The binder covers a mostly helical surface of the erythromycin biosynthesis protein CIII-like C-terminal domain-containing protein from Clostridium, where hydrophobic patches lie among amides and charged side chains.

Target: MPQPVNIKLYRDISHLYQNYGSKKIVILLISAGAITPDMYQKIILDTFLGSEFDVIVTAGGNPRFKASTNSNTGNVHFMNMVPSDKVLKMADIAIHHGGQNTTVQCIENEVPAIIFPGKHFERYFNAEKASEIGCALNPSIYNFNKEFLLKMCTKIIKDNTFKQNLKIYSAKIKSLGGAAKAADFILNY

Starting 67-residue minibinder: RRRRDDDDDDDRRERRERRESALNFLILFYLFMDVDHFPEEIIEKNIKELKYFGLNKAVEEIRRFAQ

Folding the sequences together gives this model.
């Protein structure tokens, strides 16, 4: 049975991403939604364990997410108490549910996303528009499986236009920012 | 009267997250308004949140561009 990765690795997050040359995926479980953490965890492990990616899965301190300790070998790490801003700065791809805060954070940090909004109307609108401006993919929930997740990650990596669009829209966010926006951003958690 | 406890800290955290979400709606509004009109339901919900937090300049900006 693999040794659990230390859940108290909060201050060691940079060591998890020290594998030079690998692509880094952050999966943000901000809400429990209709899909259970166990189902998400099983699909994520089936998809990414032993893959070419380094993967961090976090709830950003959401108490509904309970990290499993049984995925602490290899390239997939489940963590409870990691600030989303810090992990997104190191991410090549983000997978999330389309909340307003997460959508802004990904664009601001120039991280292309794969957004699964479910049946939440506002999250669906965010996912659709982020995709229309070329900053994200907005797949069907039926594509939350190994084959399509890997295909979508490959599409993002091979298509330079995601990063080009993110540079444009990140600059628009920064042009709107002021001391008040920066202060609110610092107060995450 | 109750003293500071976990419920009071959770309430303060929830209010800060609500305020942050209202401000991030303004960011999304400016990012997405060039592509399509926002559904009126989303605009009305977020205008109520902006007003609740006293962000009246943001409300005026949204009303100027919402058509």
């Amino acid at each position: 049975m693999p040794q659990p990765v230390n859940i108290k690795l909060y201050r060691d997050i940079s060591h998890l991403y020290q594998n030079y040359g690998s692509k880094k995926i952050v999966i943000l479980l901000i809400s429990a939604g209709a899909i259970t953490p166990d189902m998400y965890q099983k699909i994520i492990l089936d998809t990414f364990l032993g893959s070419e990616f380094d993967v961090i899965v976090t709830a950003g301190g959401n108490p509904r997410f309970k990290a499993s300790t049984n995925s602490n070998t290899g390239n997939v790490h489940f963590m409870n108490m990691v600030p989303s801003d810090k992990v997104l700065k190191m991410a090549d791809i983000a997978i999330h549910h389309g909340g307003q805060n997460t959508t802004v954070q990904c664009i601001e940090n120039e991280v292309p996303a794969i957004i699964f909004p479910g049946k939440h109307f506002e999250r669906y609108f965010n996912a659709e528009k982020a995709s229309e401006i070329g900053c994200a993919l907005n797949p069907s929930i039926y594509n939350f499986n190994k084959e399509f997740l890997l295909k979508m990650c490959t599409k993002i990596i091979k298509d330079n236009t995601f990063k080009q669009n993110l540079k444009i829209y990140s600059a628009k966010i920064k042009s709107l920012g002021g001391a008040a926006k920066a202060a609110d951003f610092i107060l995450n958690y | 009267r109750r003293r500071r406890d976990d419920d009071d800290d959770d309430d303060r955290r929830e209010r800060r997250e609500r305020r942050e979400s209202a401000l991030n709606f303004l960011i999304l509004f400016y990012l997405f308004m060039d592509v399509d009109h926002f559904p009126e339901e989303i605009i009305e919900k977020n205008i109520k949140e902006l007003k609740y937090f006293g962000l009246n300049k943001a409300v005026e900006e949204i009303r100027r561009f919402a058509q």

All structures and binding outcomes here are predicted; nothing has been measured. Each trial mutates the template, the best design so far, and only gains carry forward. Mutations are always in the binder, and residues numbered 100 or above always belong to the target.

Problem: In the binder's first helix, L23 has no steady partner and I27 rests against V104 and I173. What does L23I/I27V do?

Solution: It brings a predicted gain and becomes the template. I23 reaches A183, while the smaller V27 keeps both partners. The added hydrophobic contact may help, though neither mutation is tested alone.

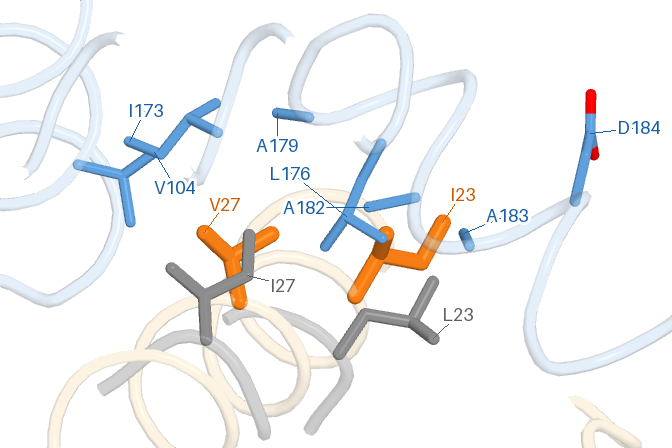
L23I/I27V near target V104, I173 and A183, with old side chains gray, new ones orange and target residues blue. Each close-up shows one of several predicted models, with close polar atoms joined by dashes; the text follows the consensus of the predictions, so the two can differ.

Problem: Binder S21 hydrogen-bonds with Q100 and N101. How does S21D fare?

Solution: The predicted effect is negative. D21 bonds only with Q100, and binder E20 also loses N101. A carboxylate may suit these neutral amides less than a small hydroxyl does.

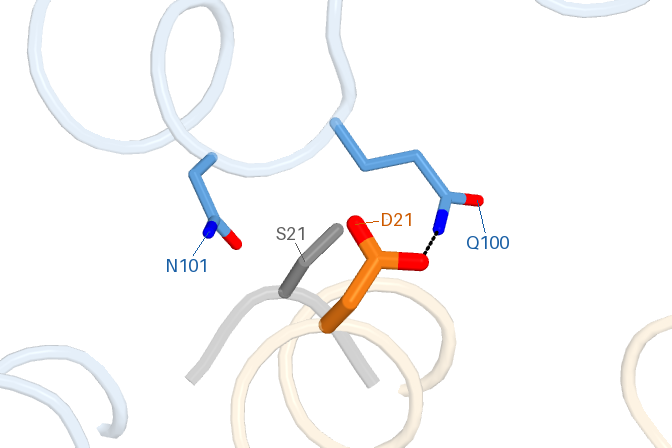
S21D beside target Q100 and N101.

Problem: S21H/N46R changes that serine along with second-helix N46, which hydrogen-bonds to Q100 and E122. What follows?

Solution: A large predicted loss. H21 retains Q100 but not N101, while R46 keeps Q100 and forms a salt bridge with E122. Bulkier residues may crowd this polar cluster.

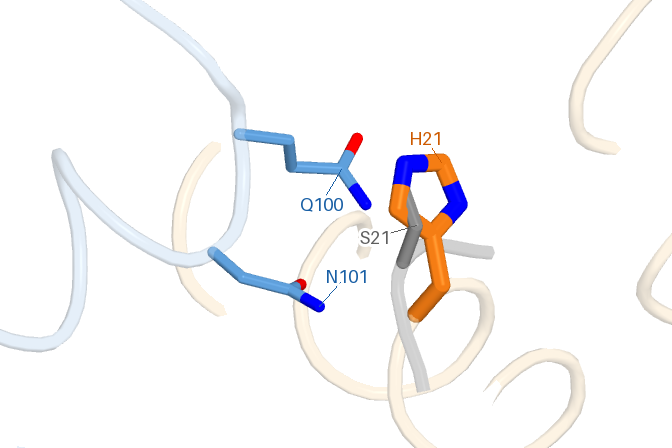
S21H with target Q100 and N101.

Problem: Second-helix K45 forms a salt bridge with E122. What happens with K45F?

Solution: It is predicted to be neutral, so the template stays. F45 only grazes E122, suggesting that the bridge contributes little.

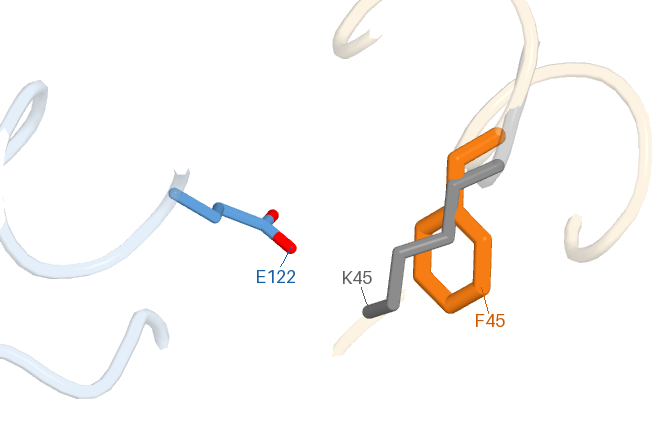
K45F next to target E122.

Problem: Binder I23 touches A183, and D36, in the loop between helices, pairs with K129. What about I23L/D36N?

Solution: It is predicted to diminish binding sharply. The binder shifts, L23 merely brushes A179, and N36 has no stable partner. Losing both a charge pair and a packing contact could explain this.

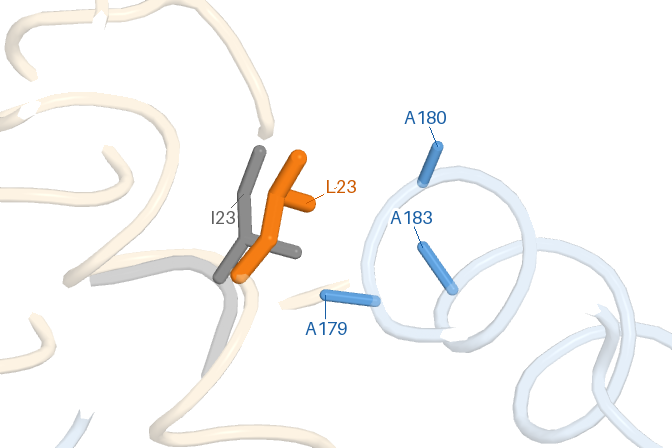
I23L near target A179, A180 and A183.

Problem: On the first helix, R13 has no lasting contact, while F32 lies against K129, A130 and I133. How does R13N/F32H compare?

Solution: It is far inferior by the score. The binder cannot be placed reliably, so its contacts are unknown. Histidine may be too polar for the patch that phenylalanine covers.

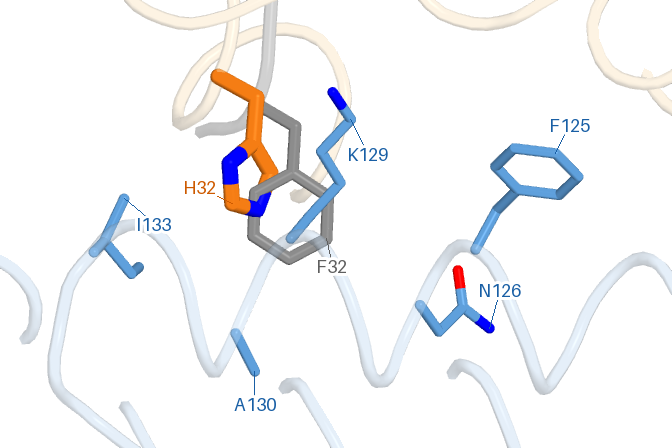
F32H with target K129, A130 and I133.

Problem: Binder loop residue F38 touches F125, and second-helix E41 touches F121. What comes of F38L/E41N?

Solution: The pair is predicted to be deleterious. L38 still meets F125, but N41 loses F121. Binder D34 also leaves K172 for K129, which binder D36 releases. The cost may lie in these changes rather than in the missing ring.

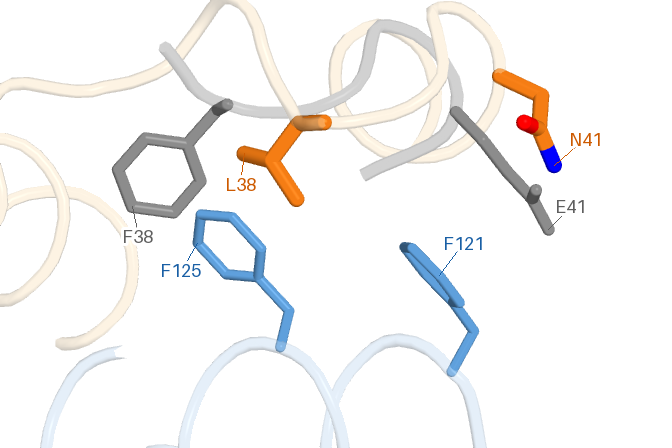
F38L/E41N beside target F121 and F125.

Problem: In the first helix, L28 contacts Q100, T103 and V104, and L31 contacts I107, K172 and I173. What does L28F/L31F yield?

Solution: The predicted effect is strongly negative. No trustworthy binding arrangement emerges. One or both rigid rings probably overfill spaces that accommodate leucine.

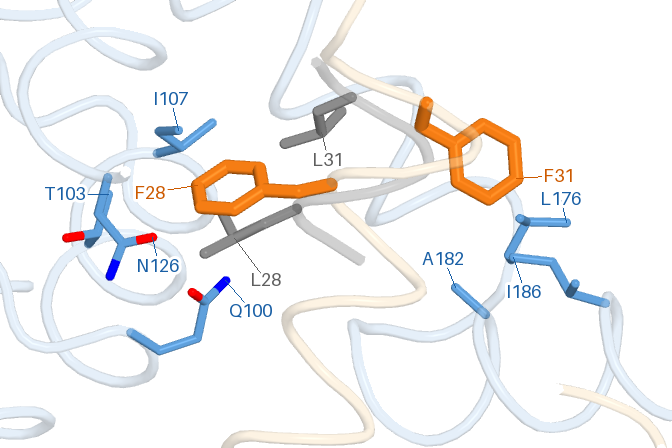
L28F/L31F among target Q100, T103, I107 and L176.

Problem: Binder R13 still has no steady partner. How does R13F fare?

Solution: It is predicted to boost binding and joins the template. F13 settles on the target loop at G61, N62 and P63. Binder E14 gains a salt bridge to target R64, and binder E17 a hydrogen bond to N101. A flat ring plausibly suits the exposed backbone and proline there.

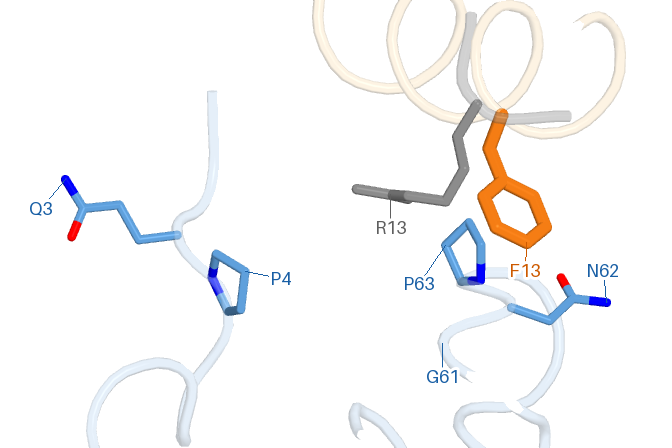
R13F by target G61, N62 and P63.

Problem: First-helix E20 leans on N101, and binder loop residue L55 on L187. What does E20Q/L55Y change?

Solution: The score is about level, and the template is unchanged. Q20 keeps N101, suggesting that this contact needs no charge. Y55 scarcely reaches L187, and binder E14 loses target R64.

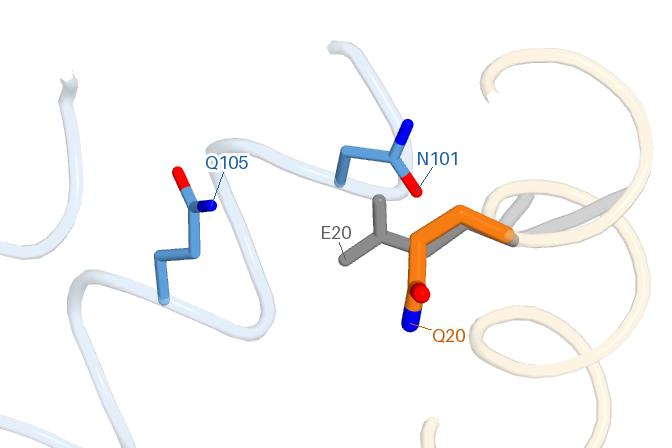
E20Q near target N101 and Q105.

Problem: Binder I23 now skims A180 and A183, while N46 still bonds to Q100 and E122. What is the effect of I23L/N46L?

Solution: A predicted loss. L23 finds A182, but L46 holds nothing steadily. Leucine's side chain cannot replace the amide's hydrogen bonds, a likely cost, though position 23 may contribute.

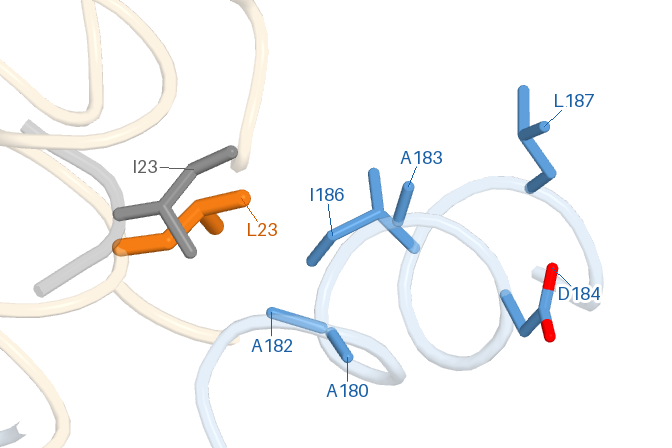
I23L alongside target A180, A182 and A183.

Problem: First-helix E17 hydrogen-bonds to N101, and F25 rests on Q100. Where does E17I/F25V land?

Solution: Far below the template by the score. I17 keeps only a backbone bond to N101. V25 still touches Q100, but binder S21 and N46 each lose a bond to it. A weakened polar network is the likely reason.

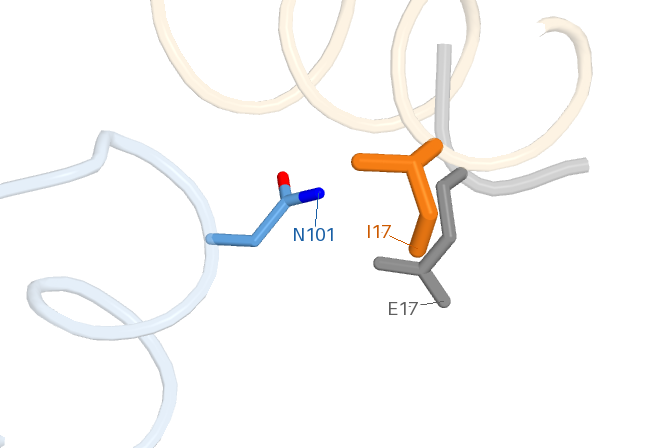
E17I beside target N101.

Problem: Early in the first helix, D10 grazes target P63, while binder E17 holds N101. What does D10L/E17P do?

Solution: It is predicted to be highly deleterious. The binder moves: L10 meets target N62, P17 has no steady contact, and F13 slips off target G61 and P63. Proline may distort the helix besides removing glutamate's hydrogen bonding.

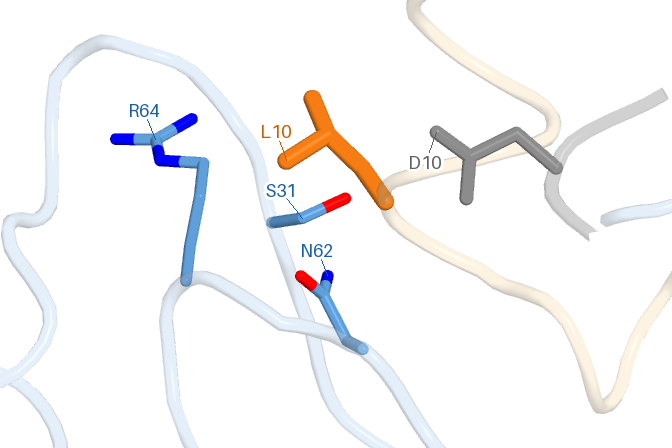
D10L near target S31, N62 and R64, with the old binder overlaid on the new pose.

Problem: With binder D10 skimming target P63 and binder F38 against F125, how does D10E/F38V compare?

Solution: It is superior by the score and becomes the template. E10 lies against target P63 and R64, V38 keeps F125, and I133 trades binder F32 for V35. Glutamate's extra reach may help, though the mutations are not separated.

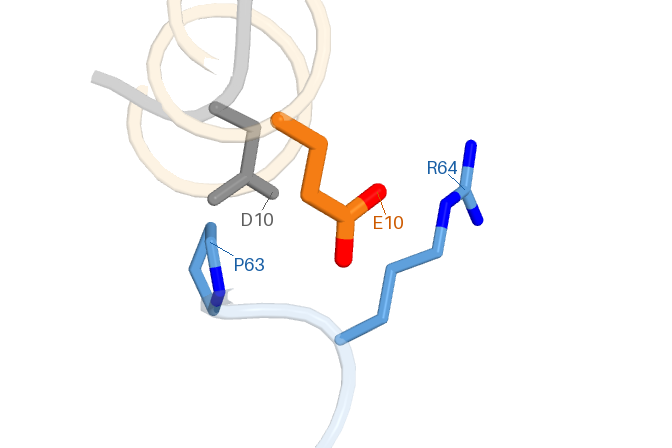
D10E with target P63 and R64.

Problem: Late in the first helix, Y30 touches L176, and F32 now touches only K129. What results from Y30P/F32W?

Solution: A predicted gain, and both mutations are kept. P30 retains L176, while W32 spans F125, K129, A130 and I133 and hydrogen-bonds to N126. Tryptophan's broad ring and NH donor plausibly explain this. Proline usually strains helices, and its own effect here is unknown.

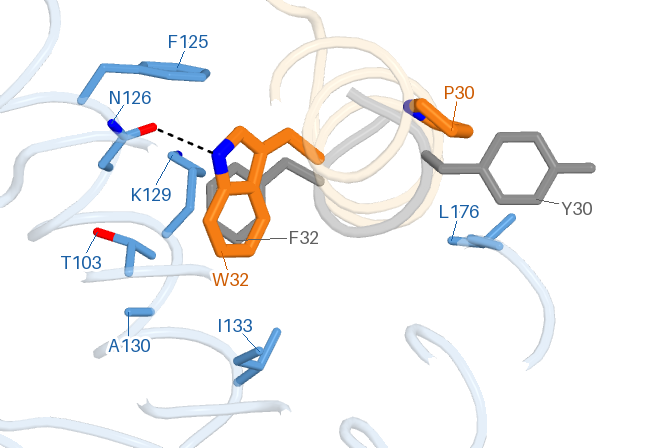
Y30P/F32W among target F125, N126, K129, I133 and L176.

The best design, far superior to the start by the score and with a confidently predicted interface, carries D10E/R13F/L23I/I27V/Y30P/F32W/F38V.

Final sequence: RRRRDDDDDEDRFERRERRESAINFLVLFPLWMDVDHVPEEIIEKNIKELKYFGLNKAVEEIRRFAQ

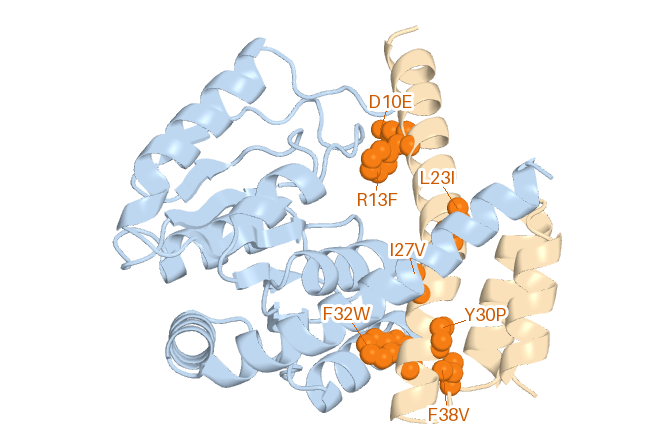
The final complex, with the target pale blue, the binder pale orange and mutated side chains as orange spheres.

What does this target want? The predictions favor a first helix with aromatics at two sites: phenylalanine at binder position 13 against the target's G61–P63 loop, and probably tryptophan at 32 against F125–I133. Between them, leucines at 28 and 31 cover the surface around V104 and I173, while binder E17, S21, N24 and N46 supply hydrogen bonds to Q100 and N101. The favored design also has glutamate at 10 by target R64, aspartate at 36 facing K129, and hydrophobic residues at 38, 39 and 42 over the F121/F125 patch, with valine sufficient at 38. Position 45 appears tolerant.

The predictions argue against aspartate at 21. Less certainly, because the mutations come in pairs, they disfavor histidine at 21 or 32, leucine at 23, phenylalanines at 28 and 31, and giving up the native polar side chains at 17, 36 and 46.